# Mutating a nanobody against a Gemmiger formicilis helix-turn-helix protein

The target is a sigma factor-like helix-turn-helix DNA-binding protein from Gemmiger formicilis.

Target sequence: MYRRLLNPIEESVESKLMWAGIKKYLHKLTPKECEVMISLYVDHLSVRETAAKLKVDDSTVSTHHKNARDKIRNAMEE

Starting nanobody, numbered sequentially along the chain: QVQLQESGGGLVQAGGSLRLSCAASERPSYIRAMGWFRQGPGKEREFAAAIRWSDGSTYYADSVKGRFTISRDNDKNTVYLQMNSLKPDDTAVYYCAASVFPITRGVMLEDDVVYWGQGTQVTVSS

All structures and binding effects here come from prediction, and none has been measured.

## V100G

When you put V100G into the binder, predicted affinity for the target falls. Neither the starting nanobody nor this CDR3 mutant can be placed reliably on the target, so there are no contacts to compare. Glycine removes a branched hydrophobic side chain and loosens the backbone, and either could be the cost. The starting design remains the parent sequence.

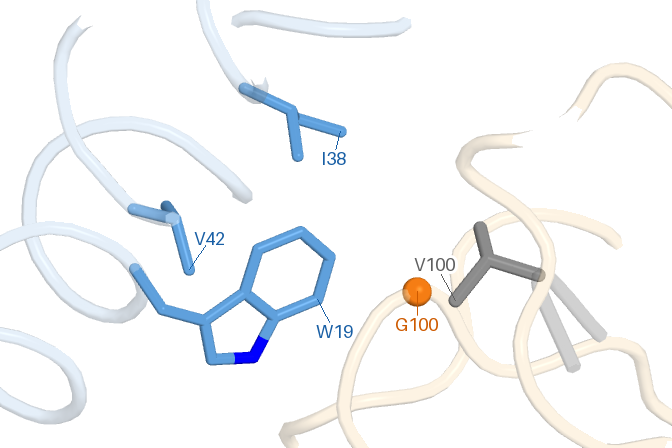
V100G beside target W19, I38 and V42, with the old side chain in gray, the new one in orange and target residues in blue. These views use one predicted model apiece and draw its polar contacts as dashes; the text goes by what most predictions agree on, which may be fewer bonds.

## P102R/V114G

Computed for P102R/V114G: tighter binding to the target. The nanobody now settles into a defined binding mode, although neither new CDR3 residue does much directly. R102 has no consistent partner, and G114 only grazes target W19 and L26.

The benefit may lie in loop shape, since replacing proline frees the backbone and removing the valine side chain could let CDR3 sit closer to the target helix. The mutations arrive together, so neither gets sole credit. Both go into the parent sequence.

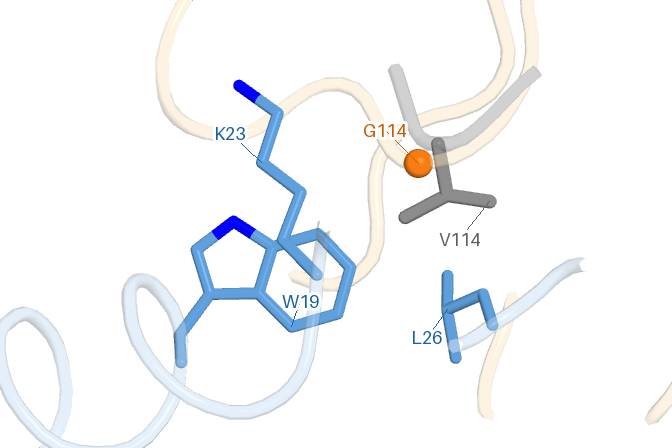
V114G with target W19, K23 and L26.

## F101S/L109M/V113I

F101S/L109M/V113I: a much worse predicted binder, with no dependable binding mode. In the parent sequence, the F101 ring rests against target S15, K16, W19 and V42. Binder L109 only brushes target K16, and binder V113 does the same with target W19 and K23. A small, polar serine cannot cover the surface that phenylalanine does, which makes F101S the main suspect, though the two conservative changes may contribute.

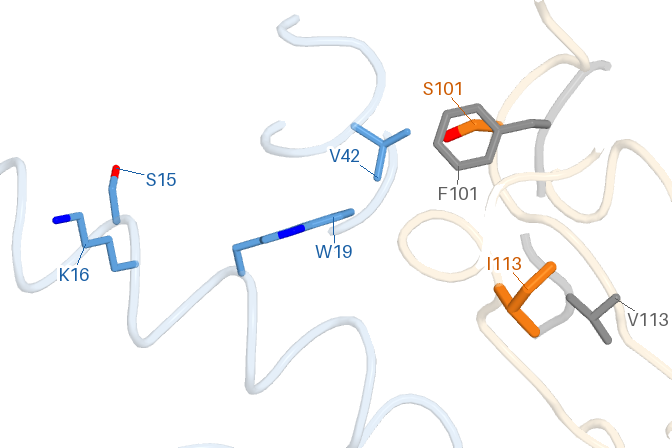
F101S and V113I with target S15, K16, W19 and V42.

## V100M/D111W

When you put V100M/D111W into the binder, modelled affinity falls sharply and the docking becomes uncertain. Both original residues engage target W19: V100 lies against it, while D111 makes backbone-mediated hydrogen bonds with it and with target K23. A longer methionine and a much bulkier tryptophan could crowd this spot, though their effects cannot be separated. Extra hydrophobic surface is of little use unless it fits.

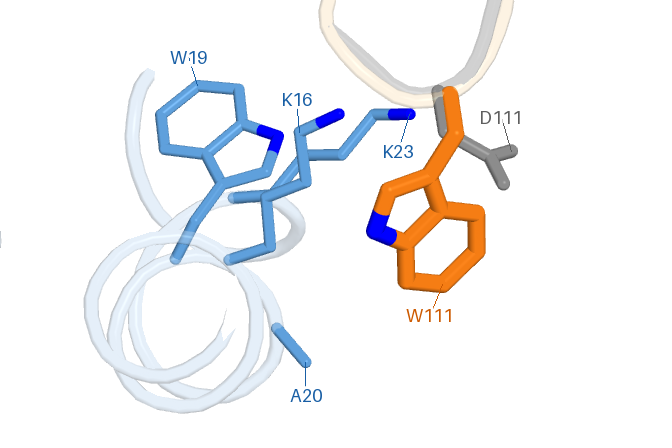
D111W among target K16, W19, A20 and K23.

## R102L/E110L/G114V

Computed for R102L/E110L/G114V: far weaker binding, and no trustworthy placement on the target. The old contacts explain little, because R102 has no regular partner, E110 skims target K23, and G114 skims target W19 and L26. However, G114V restores the valine of the starting design, which also lacks a defined binding mode. That fits a need for little bulk or a flexible backbone at 114, without proving it.

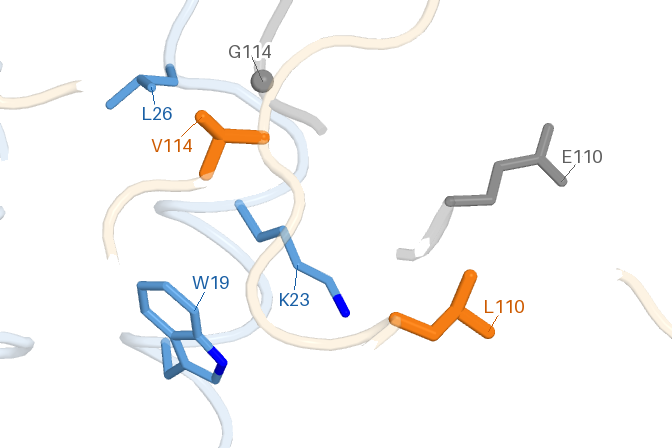
G114V and E110L with target W19, K23 and L26.

## D111R

D111R: a much worse binder in the prediction. This mutation alone is enough to lose the binding mode. The hydrogen bonds between D111 and target W19 and K23 involve backbone, but the side chain evidently matters too. Aspartate may hold the loop in the shape those bonds require, whereas arginine brings length and positive charge near target K23. A need for a short, acidic residue would also fit the mutant containing D111W.

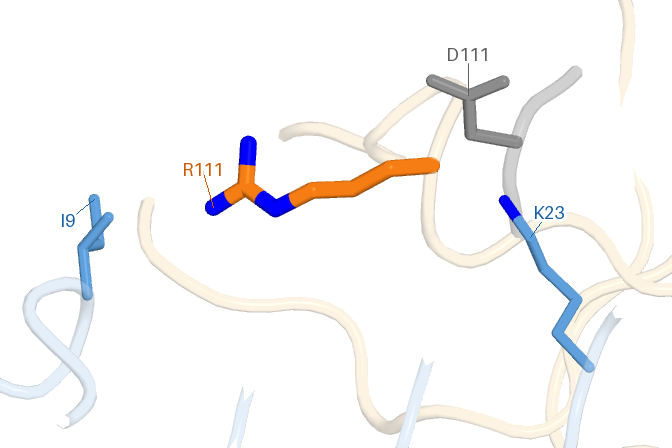
D111R with target I9 and K23.

## E110A

When you put E110A into the binder, expected affinity holds. Glutamate and alanine both make only glancing contact with target K23, so this carboxylate appears dispensable despite sitting next to D111. A close approach between two positive residues, binder R32 and target K53, also disappears without a clear benefit. The parent sequence keeps E110.

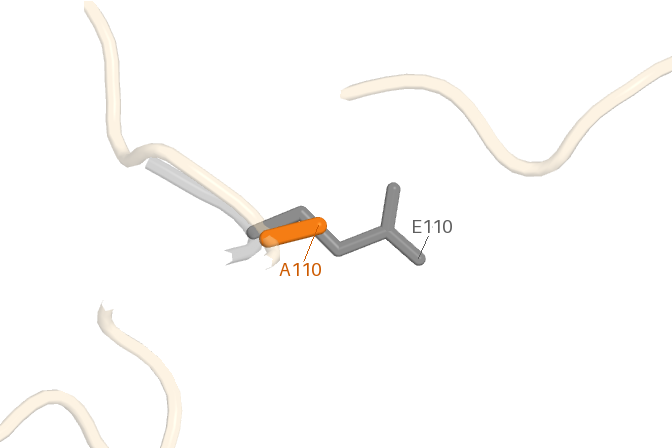
E110A, with no target residue near enough to be drawn.

## R32H

Computed for R32H: much weaker binding to the target. R32, in CDR1, forms a salt bridge with target D43, and with histidine there the nanobody no longer docks convincingly. Histidine is shorter and mostly uncharged at neutral pH, so it probably cannot maintain that pairing. The salt bridge seems to be worth more than any repulsion between the arginine and nearby target K53.

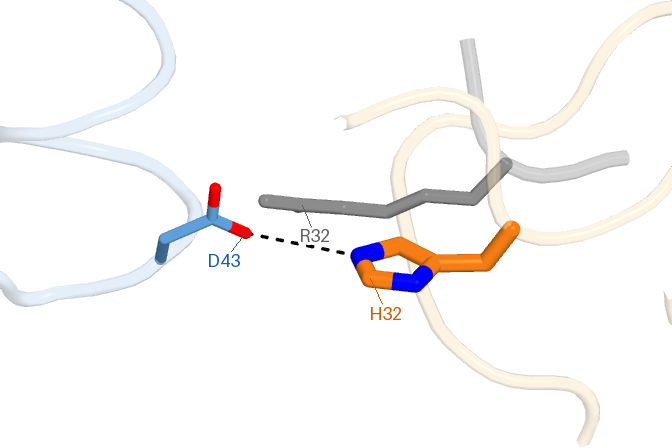
R32H with target D43.

## Y30D/G114H

Y30D/G114H: a far worse modelled binder, whose position on the target is unresolved. Y30, in CDR1, normally lies across target C34, E35 and I38. Aspartate gives up that aromatic surface and puts a negative charge near target E35. Meanwhile, histidine adds a ring where binder G114 passes close to target W19 and L26. Either change could account for the loss.

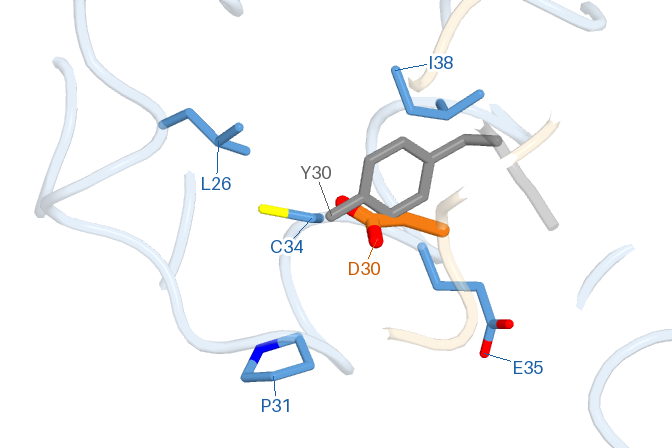
Y30D with target L26, P31, C34, E35 and I38.

## Y115W

When you put Y115W into the binder, predicted affinity rises. Tyrosine at this CDR3 position leans on target L26, while tryptophan reaches both L26 and W19. The larger indole plausibly covers this hydrophobic patch more completely.

Elsewhere, binder P28 loses its packing against target E35, and binder R32 is no longer close to target K53. That same charge relief brings no clear gain in E110A, so the added ring contact is the likelier explanation. Y115W joins P102R/V114G in the parent sequence.

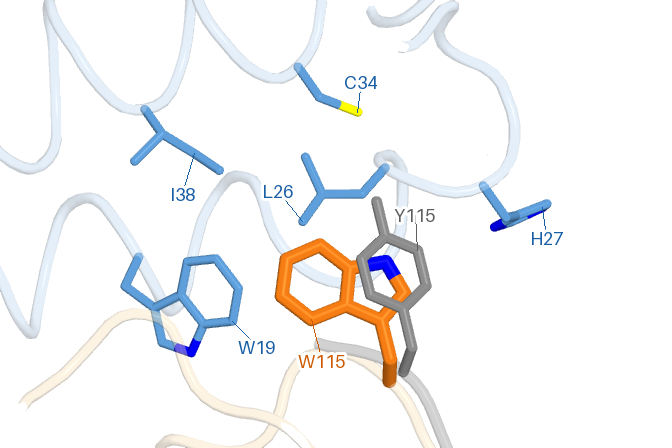
Y115W with target W19, L26, H27, C34 and I38.

## Y30W/F101R/R105F

Computed for Y30W/F101R/R105F: far weaker binding, with no credible docked arrangement. F101 in the parent sequence nestles among target E11, S15, K16, W19 and V42. Arginine replaces its ring with a flexible, positive side chain beside target K16, which looks costly. Tryptophan may also be too large for the place Y30 occupies on target C34, E35 and I38. Binder R105 has no lasting contact to lose, but an indirect effect remains possible.

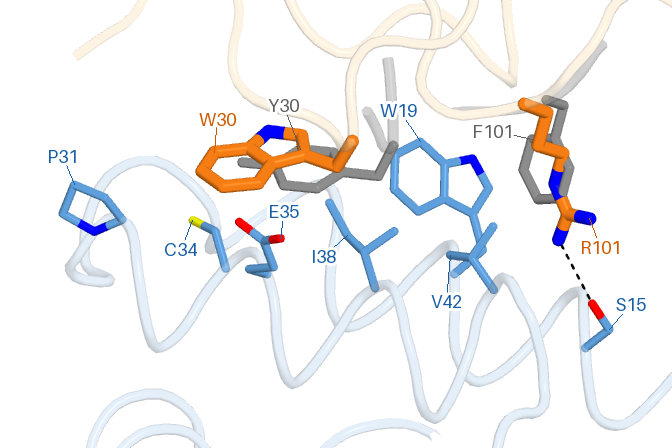
F101R and Y30W with target S15, W19, P31, C34, E35, I38 and V42.

## Y30F/R102Y

Y30F/R102Y: a worse binder by prediction, though one that still docks. F30 keeps the contacts with target E35 and I38 but loses C34, suggesting that the tyrosine hydroxyl helps the ring span this site. At binder position 102, arginine's faint contact with target E11 goes, and tyrosine finds no stable replacement. Either loss could matter, and neither mutation is kept.

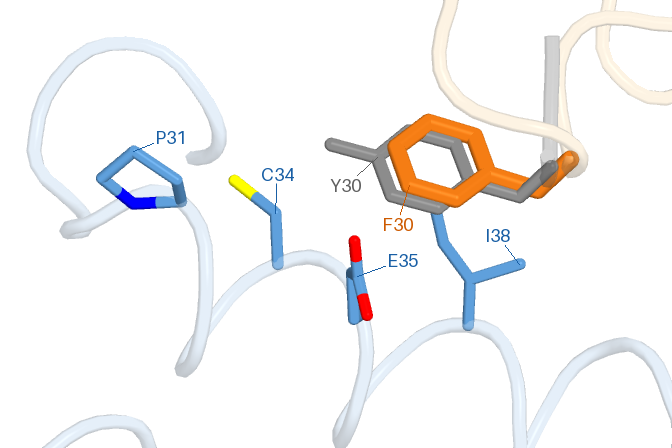
Y30F with target P31, C34, E35 and I38.

## E26F

When you put E26F into the binder, computed affinity stays about the same. This CDR1 glutamate just reaches target P31, and phenylalanine makes fuller contact with it. Aromatic rings often pair well with proline, but here the added contact brings no clear gain, perhaps because it lies at the rim of the interface. E26 stays in the parent sequence.

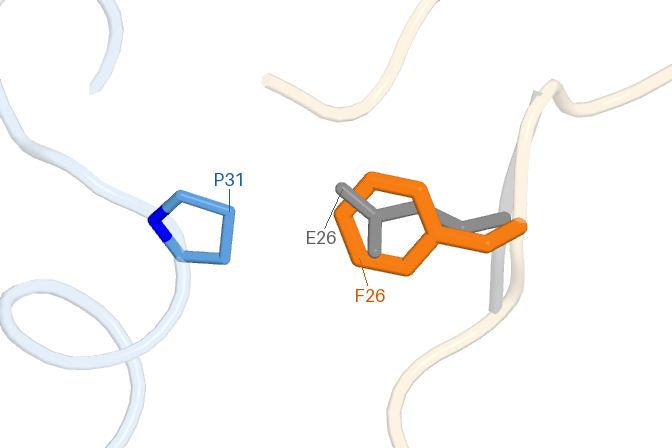
E26F with target P31.

## E26K/V113L

Computed for E26K/V113L: much weaker binding, and the binding mode is lost. The contacts do not explain a drop this large, since E26 is only marginally in touch with target P31, and V113 with target W19 and K23. As E26F is tolerated, the acid itself seems unnecessary. The new positive charge at 26 or the altered branching at 113 could be responsible.

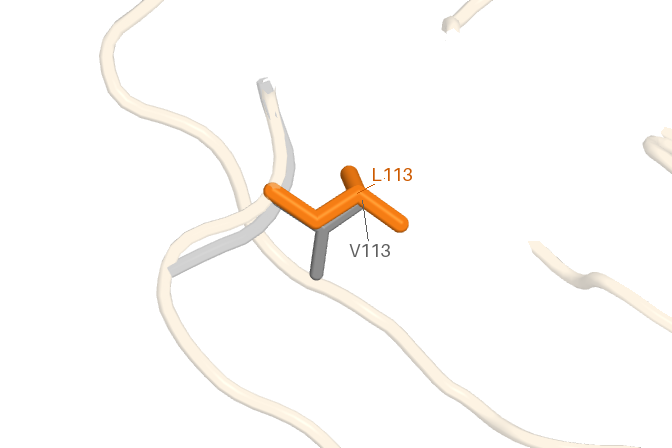
V113L laid onto the parent sequence's pose, with no target residue close enough to be drawn.

## D112N

D112N: a much worse predicted binder. D112 sits against target K16, forms a salt bridge with it, and has a backbone hydrogen bond with target W19. Asparagine retains only light contact with target E11, K16 and W19. Because the two side chains are nearly the same size, this is a fairly clean test of charge. It suggests that the pairing with target K16 anchors this stretch of CDR3.

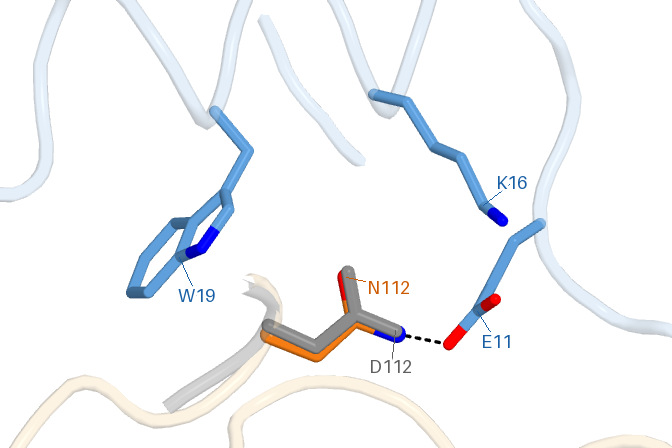
D112N with target E11, K16 and W19.

## R102L/L109P/W115Y

When you put R102L/L109P/W115Y into the binder, modelled affinity falls. Going back to Y115 keeps the contact with target L26 but gives up W19, and binder R32 again approaches target K53. Binder positions 102 and 109 also lose their light contacts with target E11 and K16, respectively. Undoing Y115W probably explains at least part of the drop.

This mutant still docks while carrying R102L, which hints that the earlier collapse with R102L/E110L/G114V owes more to the other two mutations.

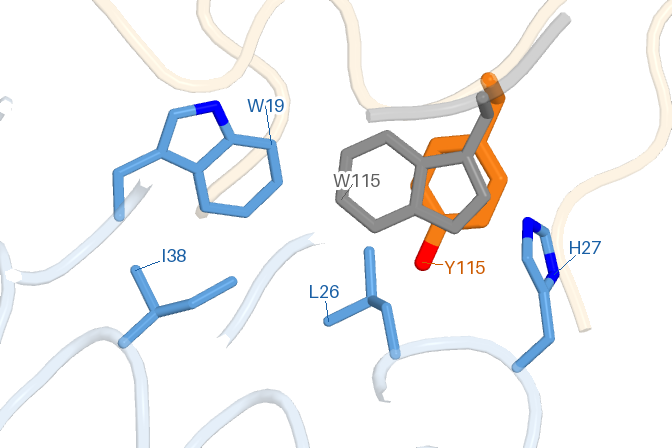
W115Y with target W19, L26, H27 and I38.

## R52N/D55S/I103V

Computed for R52N/D55S/I103V: tighter binding to the target. Positions 52 and 55 in CDR2 and 103 in CDR3 have no persistent target contact before or after, so direct contacts do not explain the gain. Removing two charges and trimming an isoleucine might help the loops adopt their bound shape, but that is conjecture. All three mutations enter the parent sequence.

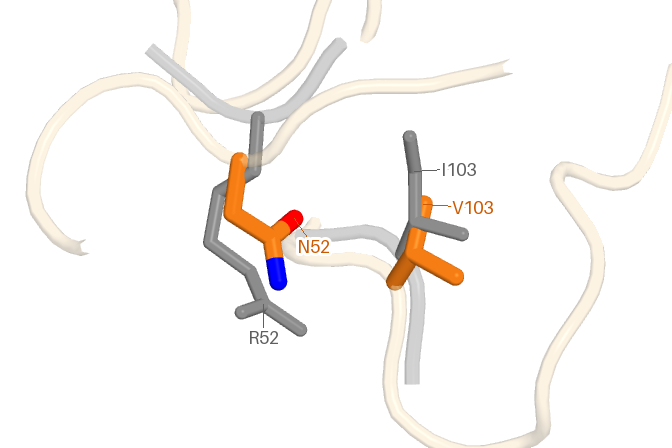
I103V and R52N, with no target residue within drawing range.

## P28A/R32P/F101H

P28A/R32P/F101H: a far worse binder as modelled, with no settled place on the target. Proline cannot make the salt bridge that R32 forms with target D43, and it constrains the CDR1 backbone. Histidine is a smaller, more polar substitute for F101, which contacts target E10, S15, K16, W19 and V42. Binder P28 only grazes target E35. Given the R32H result, losing the arginine may be enough, so this mutant says little about histidine at 101 alone. The parent sequence is unchanged.

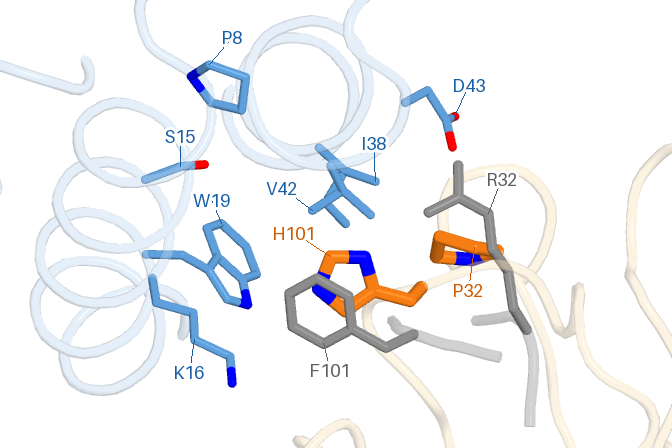
F101H and R32P with target P8, S15, K16, W19, I38, V42 and D43.

## The best design and what the target favors

The best design carries R52N/D55S/P102R/I103V/V114G/Y115W. It is predicted to bind far better than the starting nanobody, with moderate confidence in the modelled interface.

Final sequence: QVQLQESGGGLVQAGGSLRLSCAASERPSYIRAMGWFRQGPGKEREFAAAINWSSGSTYYADSVKGRFTISRDNDKNTVYLQMNSLKPDDTAVYYCAASVFRVTRGVMLEDDVGWWGQGTQVTVSS

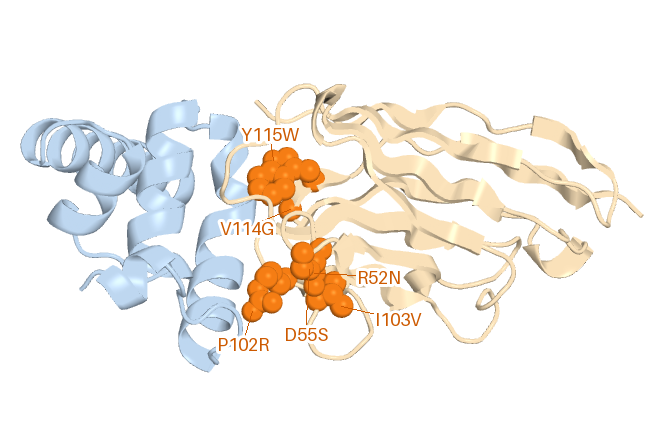
The whole final complex, with the target in pale blue, the binder in pale orange and side chains that differ from the start as orange spheres.

The predictions favor a CDR3 that surrounds target W19 with hydrophobic side chains. That means valine at 100, phenylalanine at 101 extending to target V42, and tryptophan at 115 bridging to target L26. In CDR1, they favor tyrosine at 30 over target C34, E35 and I38, although positions 30 and 101 are only ever changed alongside others.

The clearest single-mutation evidence concerns charge. Binder R32 pairs with target D43, binder D112 pairs with target K16, and binder D111 hydrogen bonds with target W19 and K23. The substitution tried alone at each sharply weakens predicted binding. In the final model, binder R102 adds a salt bridge with target E10. Glycine at 114 and the N52/S55/V103 set are also favored, though their individual contributions are unknown.

The predictions argue against neutralizing or reversing the charges at 32, 111 and 112, replacing the rings at 30 and 101 with small or charged residues, and probably adding bulk at 113 or 114. They leave some freedom at binder positions 26 and 110, where phenylalanine and alanine, respectively, make little difference.